Engineer: The target is a bacterial SCP2 domain-containing protein, and the binder is a nanobody.

Target sequence: MKFSFLLYALKIKIQKAAKKSAEFKEHLKEKNFTLVIKTADGKRGRFFTFLNGDVISKKGDDTNANVSLIWKDADSAFKIMASGNNEETMKALQNGILKLEGDAQLALWFTGTIKMMMKA

Starting nanobody: EVQLVESGGGLVQPGGSLRLSCAASDYTFSINITGWYRQAPGKGREFVAAITGGGDTLYADSVKGRFTISRDNSKNTVYLQMNSLRAEDTAVYYCAAWGRVNPGKPYWGQGTQVTVSS

Co-folded model of the target and the binder:
Amino acid sequence: MKFSFLLYALKIKIQKAAKKSAEFKEHLKEKNFTLVIKTADGKRGRFFTFLNGDVISKKGDDTNANVSLIWKDADSAFKIMASGNNEETMKALQNGILKLEGDAQLALWFTGTIKMMMKA
Amino acid sequence: EVQLVESGGGLVQPGGSLRLSCAASDYTFSINITGWYRQAPGKGREFVAAITGGGDTLYADSVKGRFTISRDNSKNTVYLQMNSLRAEDTAVYYCAAWGRVNPGKPYWGQGTQVTVSS
């Protein structure tokens, strides 16, 4: 529940930032792709499709995703993502709590996009 | 390699309709997003509409309510139904596709001319 709500809240924050800031909307136009954030057991997740400065996002997986961020479990995902701490995210990658499949450059773009959104 | 072939362009009177098609030559290429862009003489290429593999759509404000993008997975083809055409819709229409793999650059079609004139 907490993990799923956090992902929904992320969708809403991105959408609001794109409406409020032309600069952020232009940044979103740089990439058209789909990213999935999900748990390893496949029970929870949300996809984010970035498309022409907007984001389309629904609960669930997308088998055509360009990059997937796969958390070992929802509790670990929530604690680390809610912390906003990049060091904890990198540690999670190093120790296997977080797994990245697909295009790492798009994952970096996504992380930078979230950081940009939080600073605006 | 993947080639996108647009068809369905032509000359039509204001208020008329056209249906554009975008067919991919290699269906083993897993397409994530297909979009339509257009370019009028002397202007930059502008977004028209897009559809995802899951069927979600997005439209430019200038075409909402008049254009409908759709997908036929059995034919590996994306369509743009253009209704209530206006002179300002005159442009070369390009199909673009972003694959699941190598998403850095889209594949572009060659374009199909749409002319709306009295």

How does it sit on the target?

Analyst: It has no reliably predicted position. Every structure and effect on binding here is a computed estimate, and none is measured. Numbering runs sequentially along each chain, with no antibody scheme, and swaps always refer to the binder.

Engineer: Does S30R/I33L/D56L give better predicted affinity than the start?

Analyst: No, poorer. It adds a positive charge and reshapes a hydrophobic side chain in CDR1, and removes a negative charge from CDR2. Neither version docks convincingly, so contacts can't explain the decline.

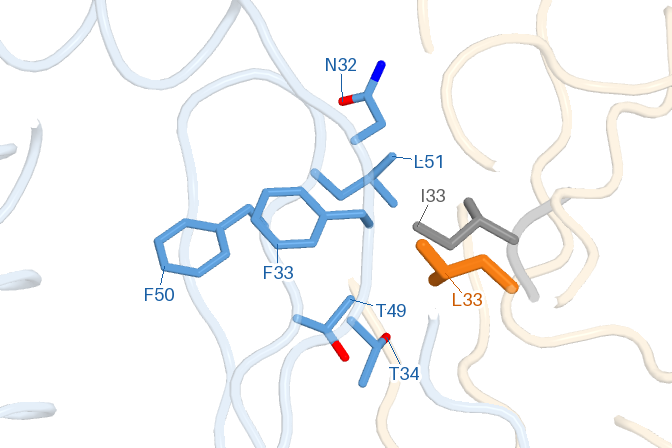
I33L near the target's Phe33, Thr49 and Leu51, with the old side chain gray, the new one orange and target residues blue, as in all the close-ups. Here and below, any dashes link polar atoms that lie close in one sampled model; the text counts only contacts that most of the models share.

Engineer: Is T57N/L58S/P103L predicted to bind worse?

Analyst: No, about equally. CDR2 becomes more polar and CDR3 loses a rigid proline, but the placement stays uncertain. The start remains our baseline, the best design so far.

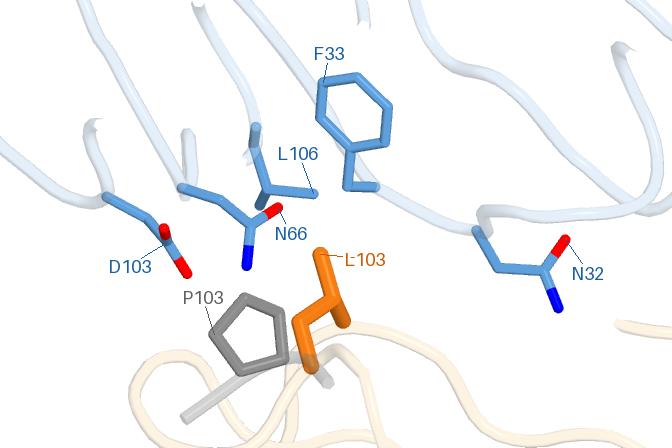
P103L near the target's Asn32, Phe33 and Leu106.

Engineer: With R100L alone, would you expect a stronger or weaker binder?

Analyst: Weaker. Leucine lacks the charge and hydrogen-bond donors of this CDR3 arginine, though without a dependable pose I can't name a lost partner.

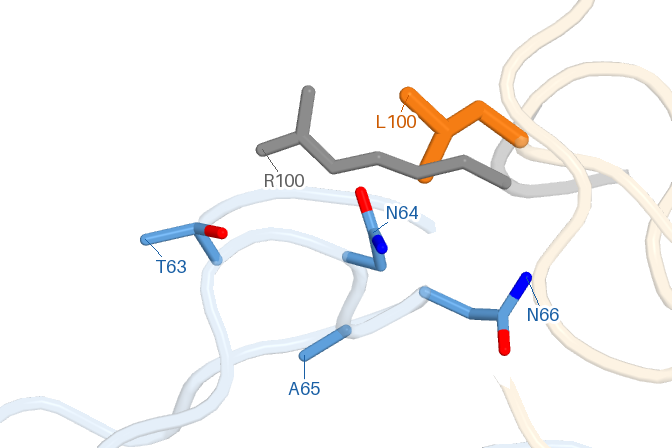
R100L near the target's Asn64, Ala65 and Asn66.

Engineer: Does L58F/R100K push predicted affinity up or down?

Analyst: Neither, it seems. Lysine keeps the CDR3 charge and phenylalanine keeps the CDR2 position hydrophobic. The binder still finds no settled site, so the baseline stays.

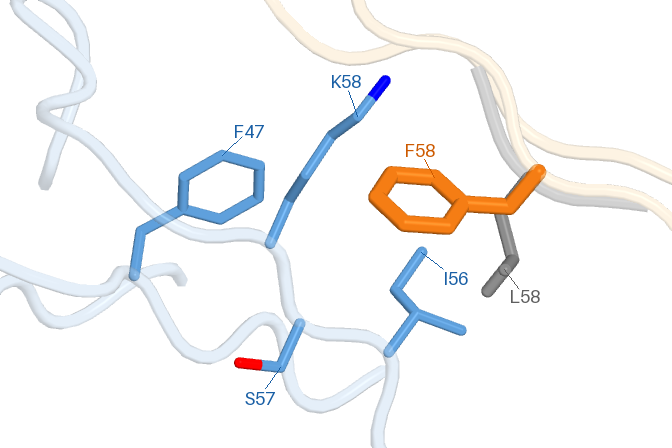
L58F near the target's Phe47, Ile56 and Lys58, with the old binder laid onto the new pose.

Engineer: If we introduce N32Y/L58Y, should we expect improvement?

Analyst: No, expect a decline. Tyrosines are common in antibody interfaces, but adding them to CDR1 and CDR2 yields no trustworthy contacts to interpret.

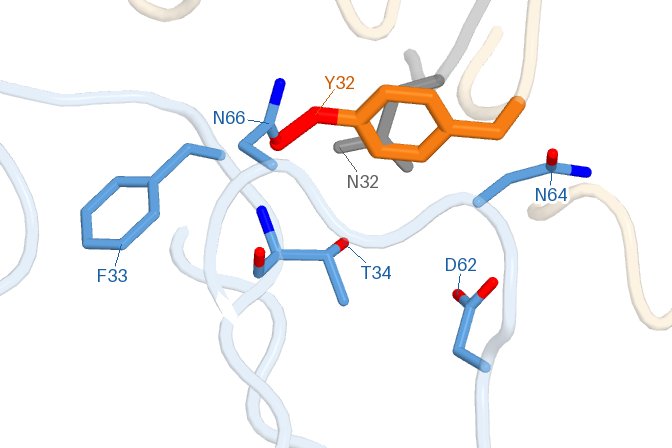
N32Y near the target's Thr34, Asn64 and Asn66.

Engineer: Does A50F/D56L/T57F improve on the baseline's predicted affinity?

Analyst: No, it is poorer. CDR2 gains a lot of hydrophobic bulk, yet the docking remains unresolved and offers no explanation.

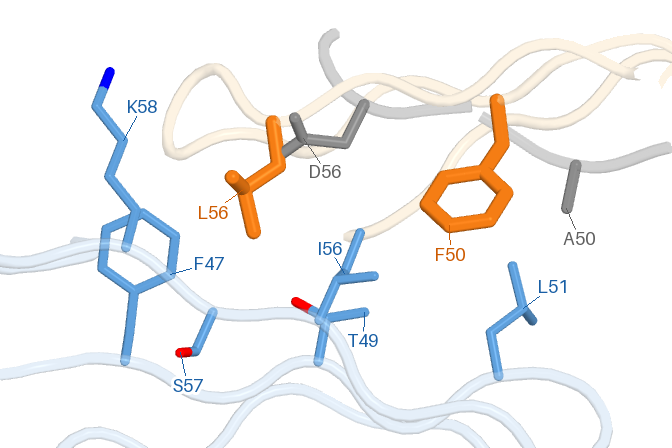
D56L and A50F near the target's Phe47, Thr49 and Ile56.

Engineer: Is W98A/P103A expected to bind worse?

Analyst: No, far better, and it becomes the baseline. A defined pose appears, with binder Ala98 resting against the target's Asn32 and the backbone of binder Ala103 hydrogen-bonding to the target's Lys31. Perhaps the tryptophan keeps CDR3 from approaching this target loop, but the swaps come together, so neither can take the credit alone.

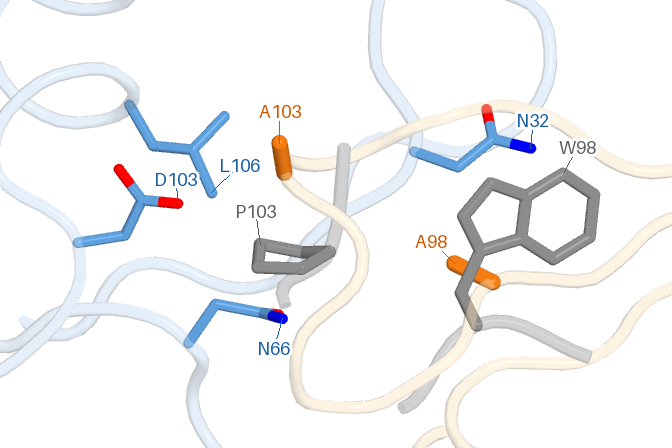
P103A and W98A near the target's Asn32, Asn66 and Leu106.

Engineer: Would you expect F29S/N32Q/A103P to be stronger or weaker?

Analyst: Weaker. In CDR1, Ser29 grazes the target's Asn64, while Gln32 keeps the asparagine's bond to that residue's backbone and adds one to target Asn66. Binder Pro103 trades the Lys31 bond for contacts with the target's Asn32 and Leu106. But the pose shifts, pulling binder Ile33 off target Phe33 and binder Thr52 off target Phe47. That lost packing may outweigh the gains.

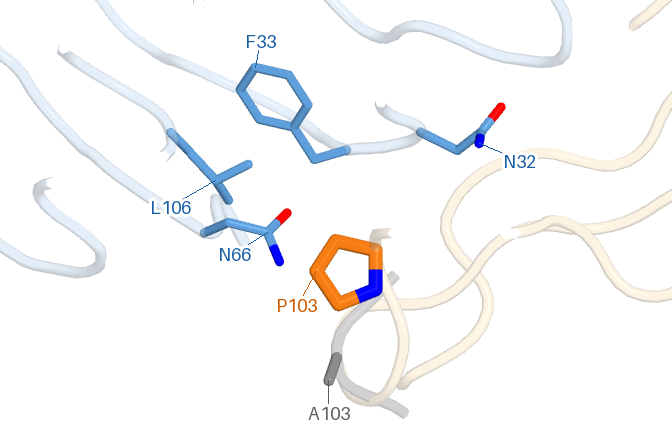
A103P near the target's Asn32 and Leu106, with the old binder laid onto the new pose.

Engineer: What's your view of N32S by itself: predicted affinity up or down?

Analyst: Down. The binder's Asn32 hydrogen-bonds to the backbone of target Asn64, whereas serine only brushes the target's Thr34 and Asn66. It is probably too short to bridge the gap. Binder Ile33 also loses its packing on target Phe33, and new CDR3 contacts apparently don't compensate.

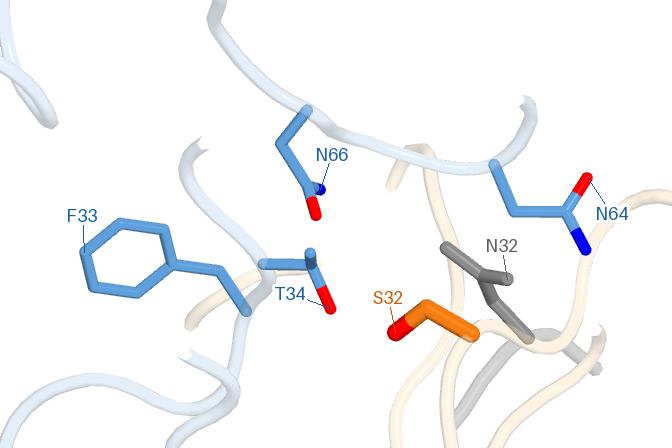
N32S near the target's Thr34, Asn64 and Asn66.

Engineer: Should we expect G35F/T57D/A103E to improve the binder?

Analyst: No, expect a decline. Binder Phe35 lies against the target's Leu51, Asp54 and Ile56, and binder Asp57 adds a salt bridge to target Lys58. However, Glu103 in CDR3 holds no steady contact, and the pose moves. The framework's Tyr37 loses its hold on the target's Leu51 and Asn52, and binder Asn32 loses its bond. A ring in place of glycine may be prying the surfaces apart.

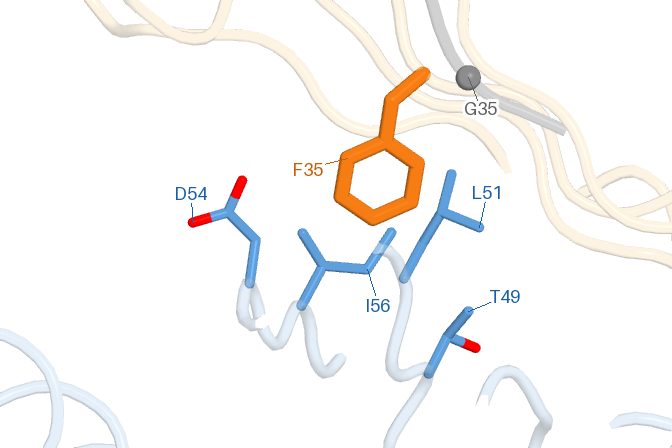
G35F near the target's Leu51, Asp54 and Ile56.

Engineer: Does N32Q/P106V give better predicted affinity?

Analyst: No, about equal, so it isn't kept. Binder Gln32 only skims target Asn64, without the hydrogen bond. In CDR3, Val106 keeps proline's contact with target Asn32 but leaves target Glu30. Binder Ala103 switches its backbone bond from the target's Lys31 to Asn32. The changes may be mild, or may offset each other.

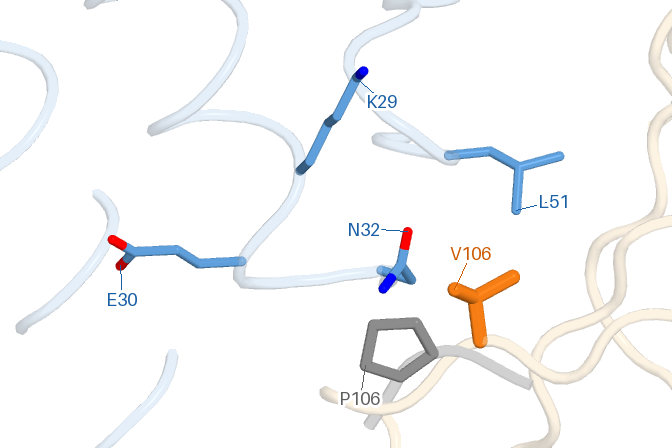
P106V near the target's Glu30, Asn32 and Leu51.

Engineer: Is T57P/A103P/P106V predicted to bind worse?

Analyst: No, better, and it becomes the baseline. Binder Pro57 keeps threonine's backbone bond to target Lys58. Binder Pro103 leaves target Lys31 to hydrogen-bond through its backbone with target Asn32 and nestle against Leu106, while binder Val106 reaches the target's Leu51 as well as Asn32. The prolines may steady their loops, though no swap is isolated, and both CDR3 swaps appear in earlier rounds that bring no gain. Meanwhile binder Asn32 loses its bond, and binder Asp56 ends up close to target Asp62.

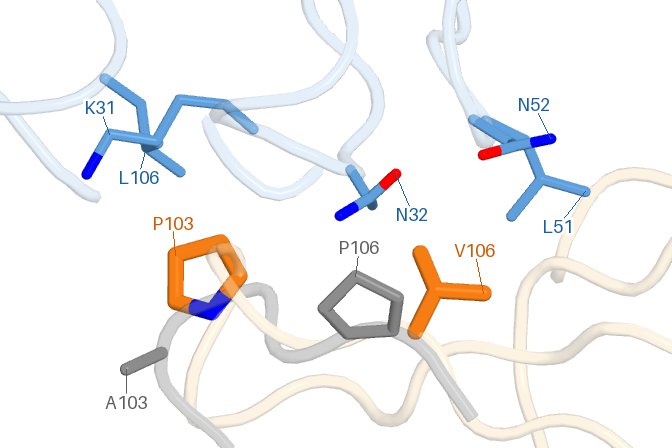
A103P and P106V near the target's Asn32, Leu51 and Leu106, with the old binder laid onto the new pose.

Engineer: With D56T, would you predict a stronger or weaker binder?

Analyst: Stronger, and we carry it forward. In CDR2, Asp56 packs against target Phe47 but puts a negative charge beside target Asp62. Threonine keeps the packing and hydrogen-bonds to Asp62 instead. Turning repulsion into a bond is the likely reason, and this swap is made alone. Binder Asn32 also picks up a bond to target Asn66.

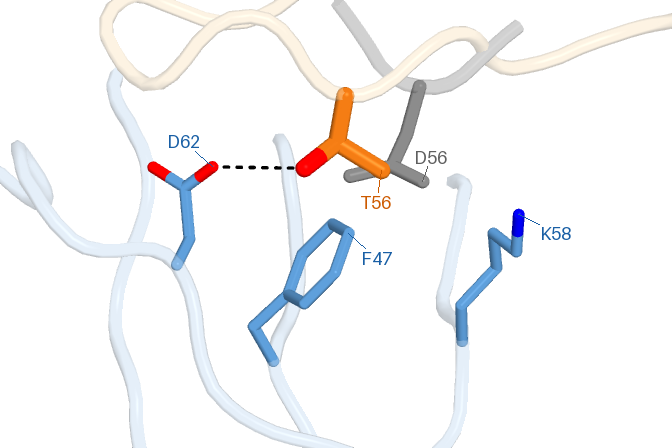
D56T near the target's Phe47, Lys58 and Asp62.

Engineer: Would G54P/P57Y move predicted affinity up or down?

Analyst: Down, sharply. Binder Pro54 presses on target Asn64, which glycine only grazes, and binder Tyr57 makes a backbone bond to target Lys58, a contact that has faded in the baseline. But binder Thr56 loses its bond to target Asp62. Proline can't adopt many of glycine's backbone angles, so CDR2 may be distorted, though either swap could be responsible.

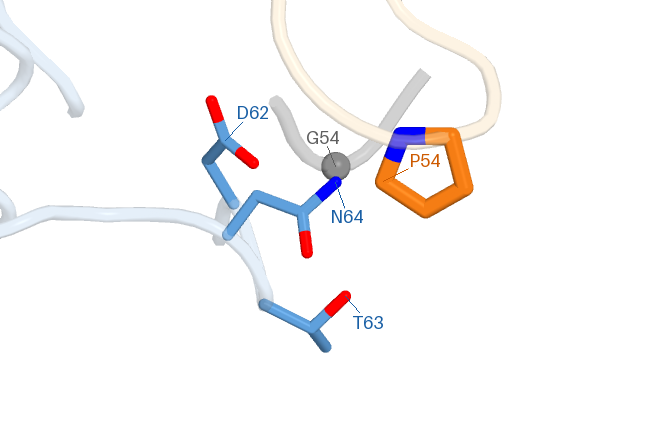
G54P near the target's Asp62, Thr63 and Asn64.

Engineer: If we introduce R100T/P103R/V106K, should we expect improvement?

Analyst: No, expect a decline. Binder Thr100 bonds through its backbone to target Asn66, replacing arginine's bond to the backbone of target Asn64. Binder Arg103 reaches target Gln105 but gives up proline's grip on the target's Asn32 and Leu106, while binder Lys106 still touches Asn32. The binder's Asn32 and Thr56 lose their bonds too, which suggests that remodelling CDR3 unsettles the other loops.

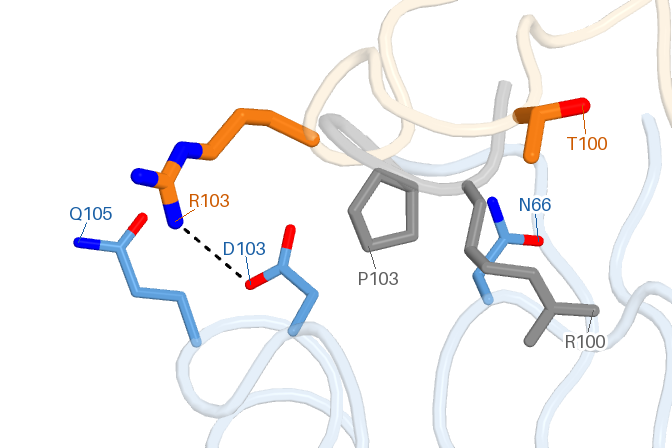
P103R and R100T near the target's Asn66, Asp103 and Gln105, with the old binder laid onto the new pose.

Engineer: Does T56I/P57W give better predicted affinity than the baseline?

Analyst: No, far poorer. Binder Ile56 still meets the target's Phe47 and Asp62, but has no hydroxyl to offer the carboxylate. Binder Trp57 makes a backbone bond to target Lys58, while binder Ala98 slips off target Asn32. A hydrophobic group against a charge is a plausible cost, as is losing the proline.

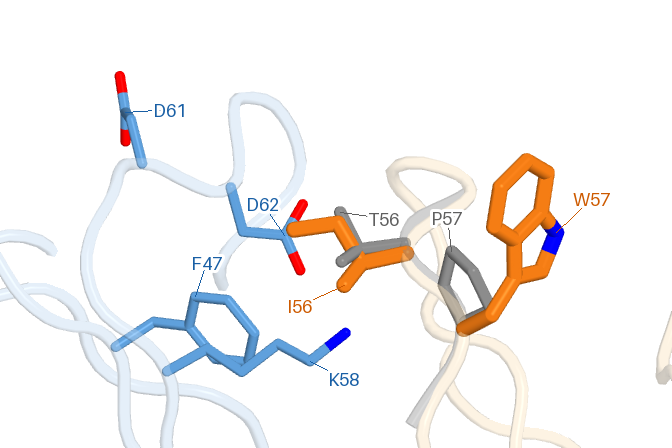
T56I and P57W near the target's Phe47, Lys58 and Asp62.

Engineer: Is G35R/T52S/G53E expected to bind worse?

Analyst: Yes, far worse, and the defined pose disappears. In the baseline, binder Gly35 and Gly53 lie just against the target's Leu51 and Asn64 respectively, and binder Thr52 touches target Phe47 and hydrogen-bonds to Asp62. Long, charged side chains may not fit where the glycines sit, and serine lacks threonine's methyl for packing. There are no reliable new contacts to separate these causes.

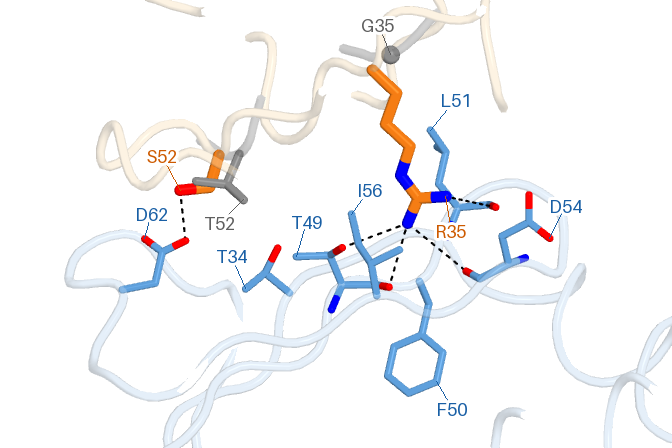
G35R and T52S near the target's Thr49, Leu51, Ile56 and Asp62.

Engineer: Which design comes out best overall?

Analyst: The one from the D56T round. It carries D56T/T57P/W98A/P106V relative to the start, with the binder's original Pro103 restored. It is predicted to bind far better than the start, through a confidently modelled interface.

Final nanobody: EVQLVESGGGLVQPGGSLRLSCAASDYTFSINITGWYRQAPGKGREFVAAITGGGTPLYADSVKGRFTISRDNSKNTVYLQMNSLRAEDTAVYYCAAAGRVNPGKVYWGQGTQVTVSS

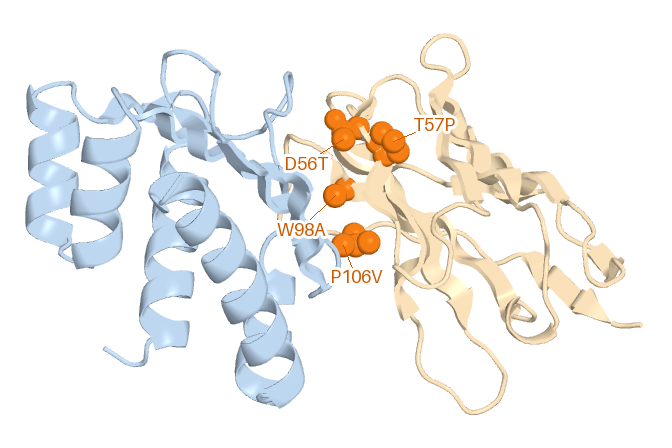
The final complex, with the target pale blue, the binder pale orange and side chains that differ from the start as orange spheres.

Engineer: So what does this target want from a binder?

Analyst: The predictions favor hydrophobic packing across its strands, edged by hydrogen bonds to its loops. Binder Ile33 covers the target's Phe33, Thr49 and Leu51, and binder Leu58 covers the target's Phe47, Thr49, Ile56 and Lys58. The framework contributes aromatics: Phe47 meets target Ile56, Trp108 meets target Asn52, and Tyr37 hydrogen-bonds to target Asp54 and the Leu51 backbone.

Near the target's Phe47 and Asp62, the predictions favor small side chains that both pack and donate a hydrogen bond, as binder Thr52 and Thr56 do. The target's Asn64 and Asn66 suit polar partners with enough reach, here binder Arg100 and Asn32. Around the target's own Asn32, compact CDR3 residues fare best: Ala98, Pro103 and Val106.

The clearest things to avoid are a negative charge at binder position 56 and shortening binder Asn32 to serine. With less certainty, because those swaps come in groups, the predictions also disfavor tryptophan at binder position 98, a purely hydrophobic residue at 56, aromatics at 57, and replacing the glycines at 35, 53 and 54.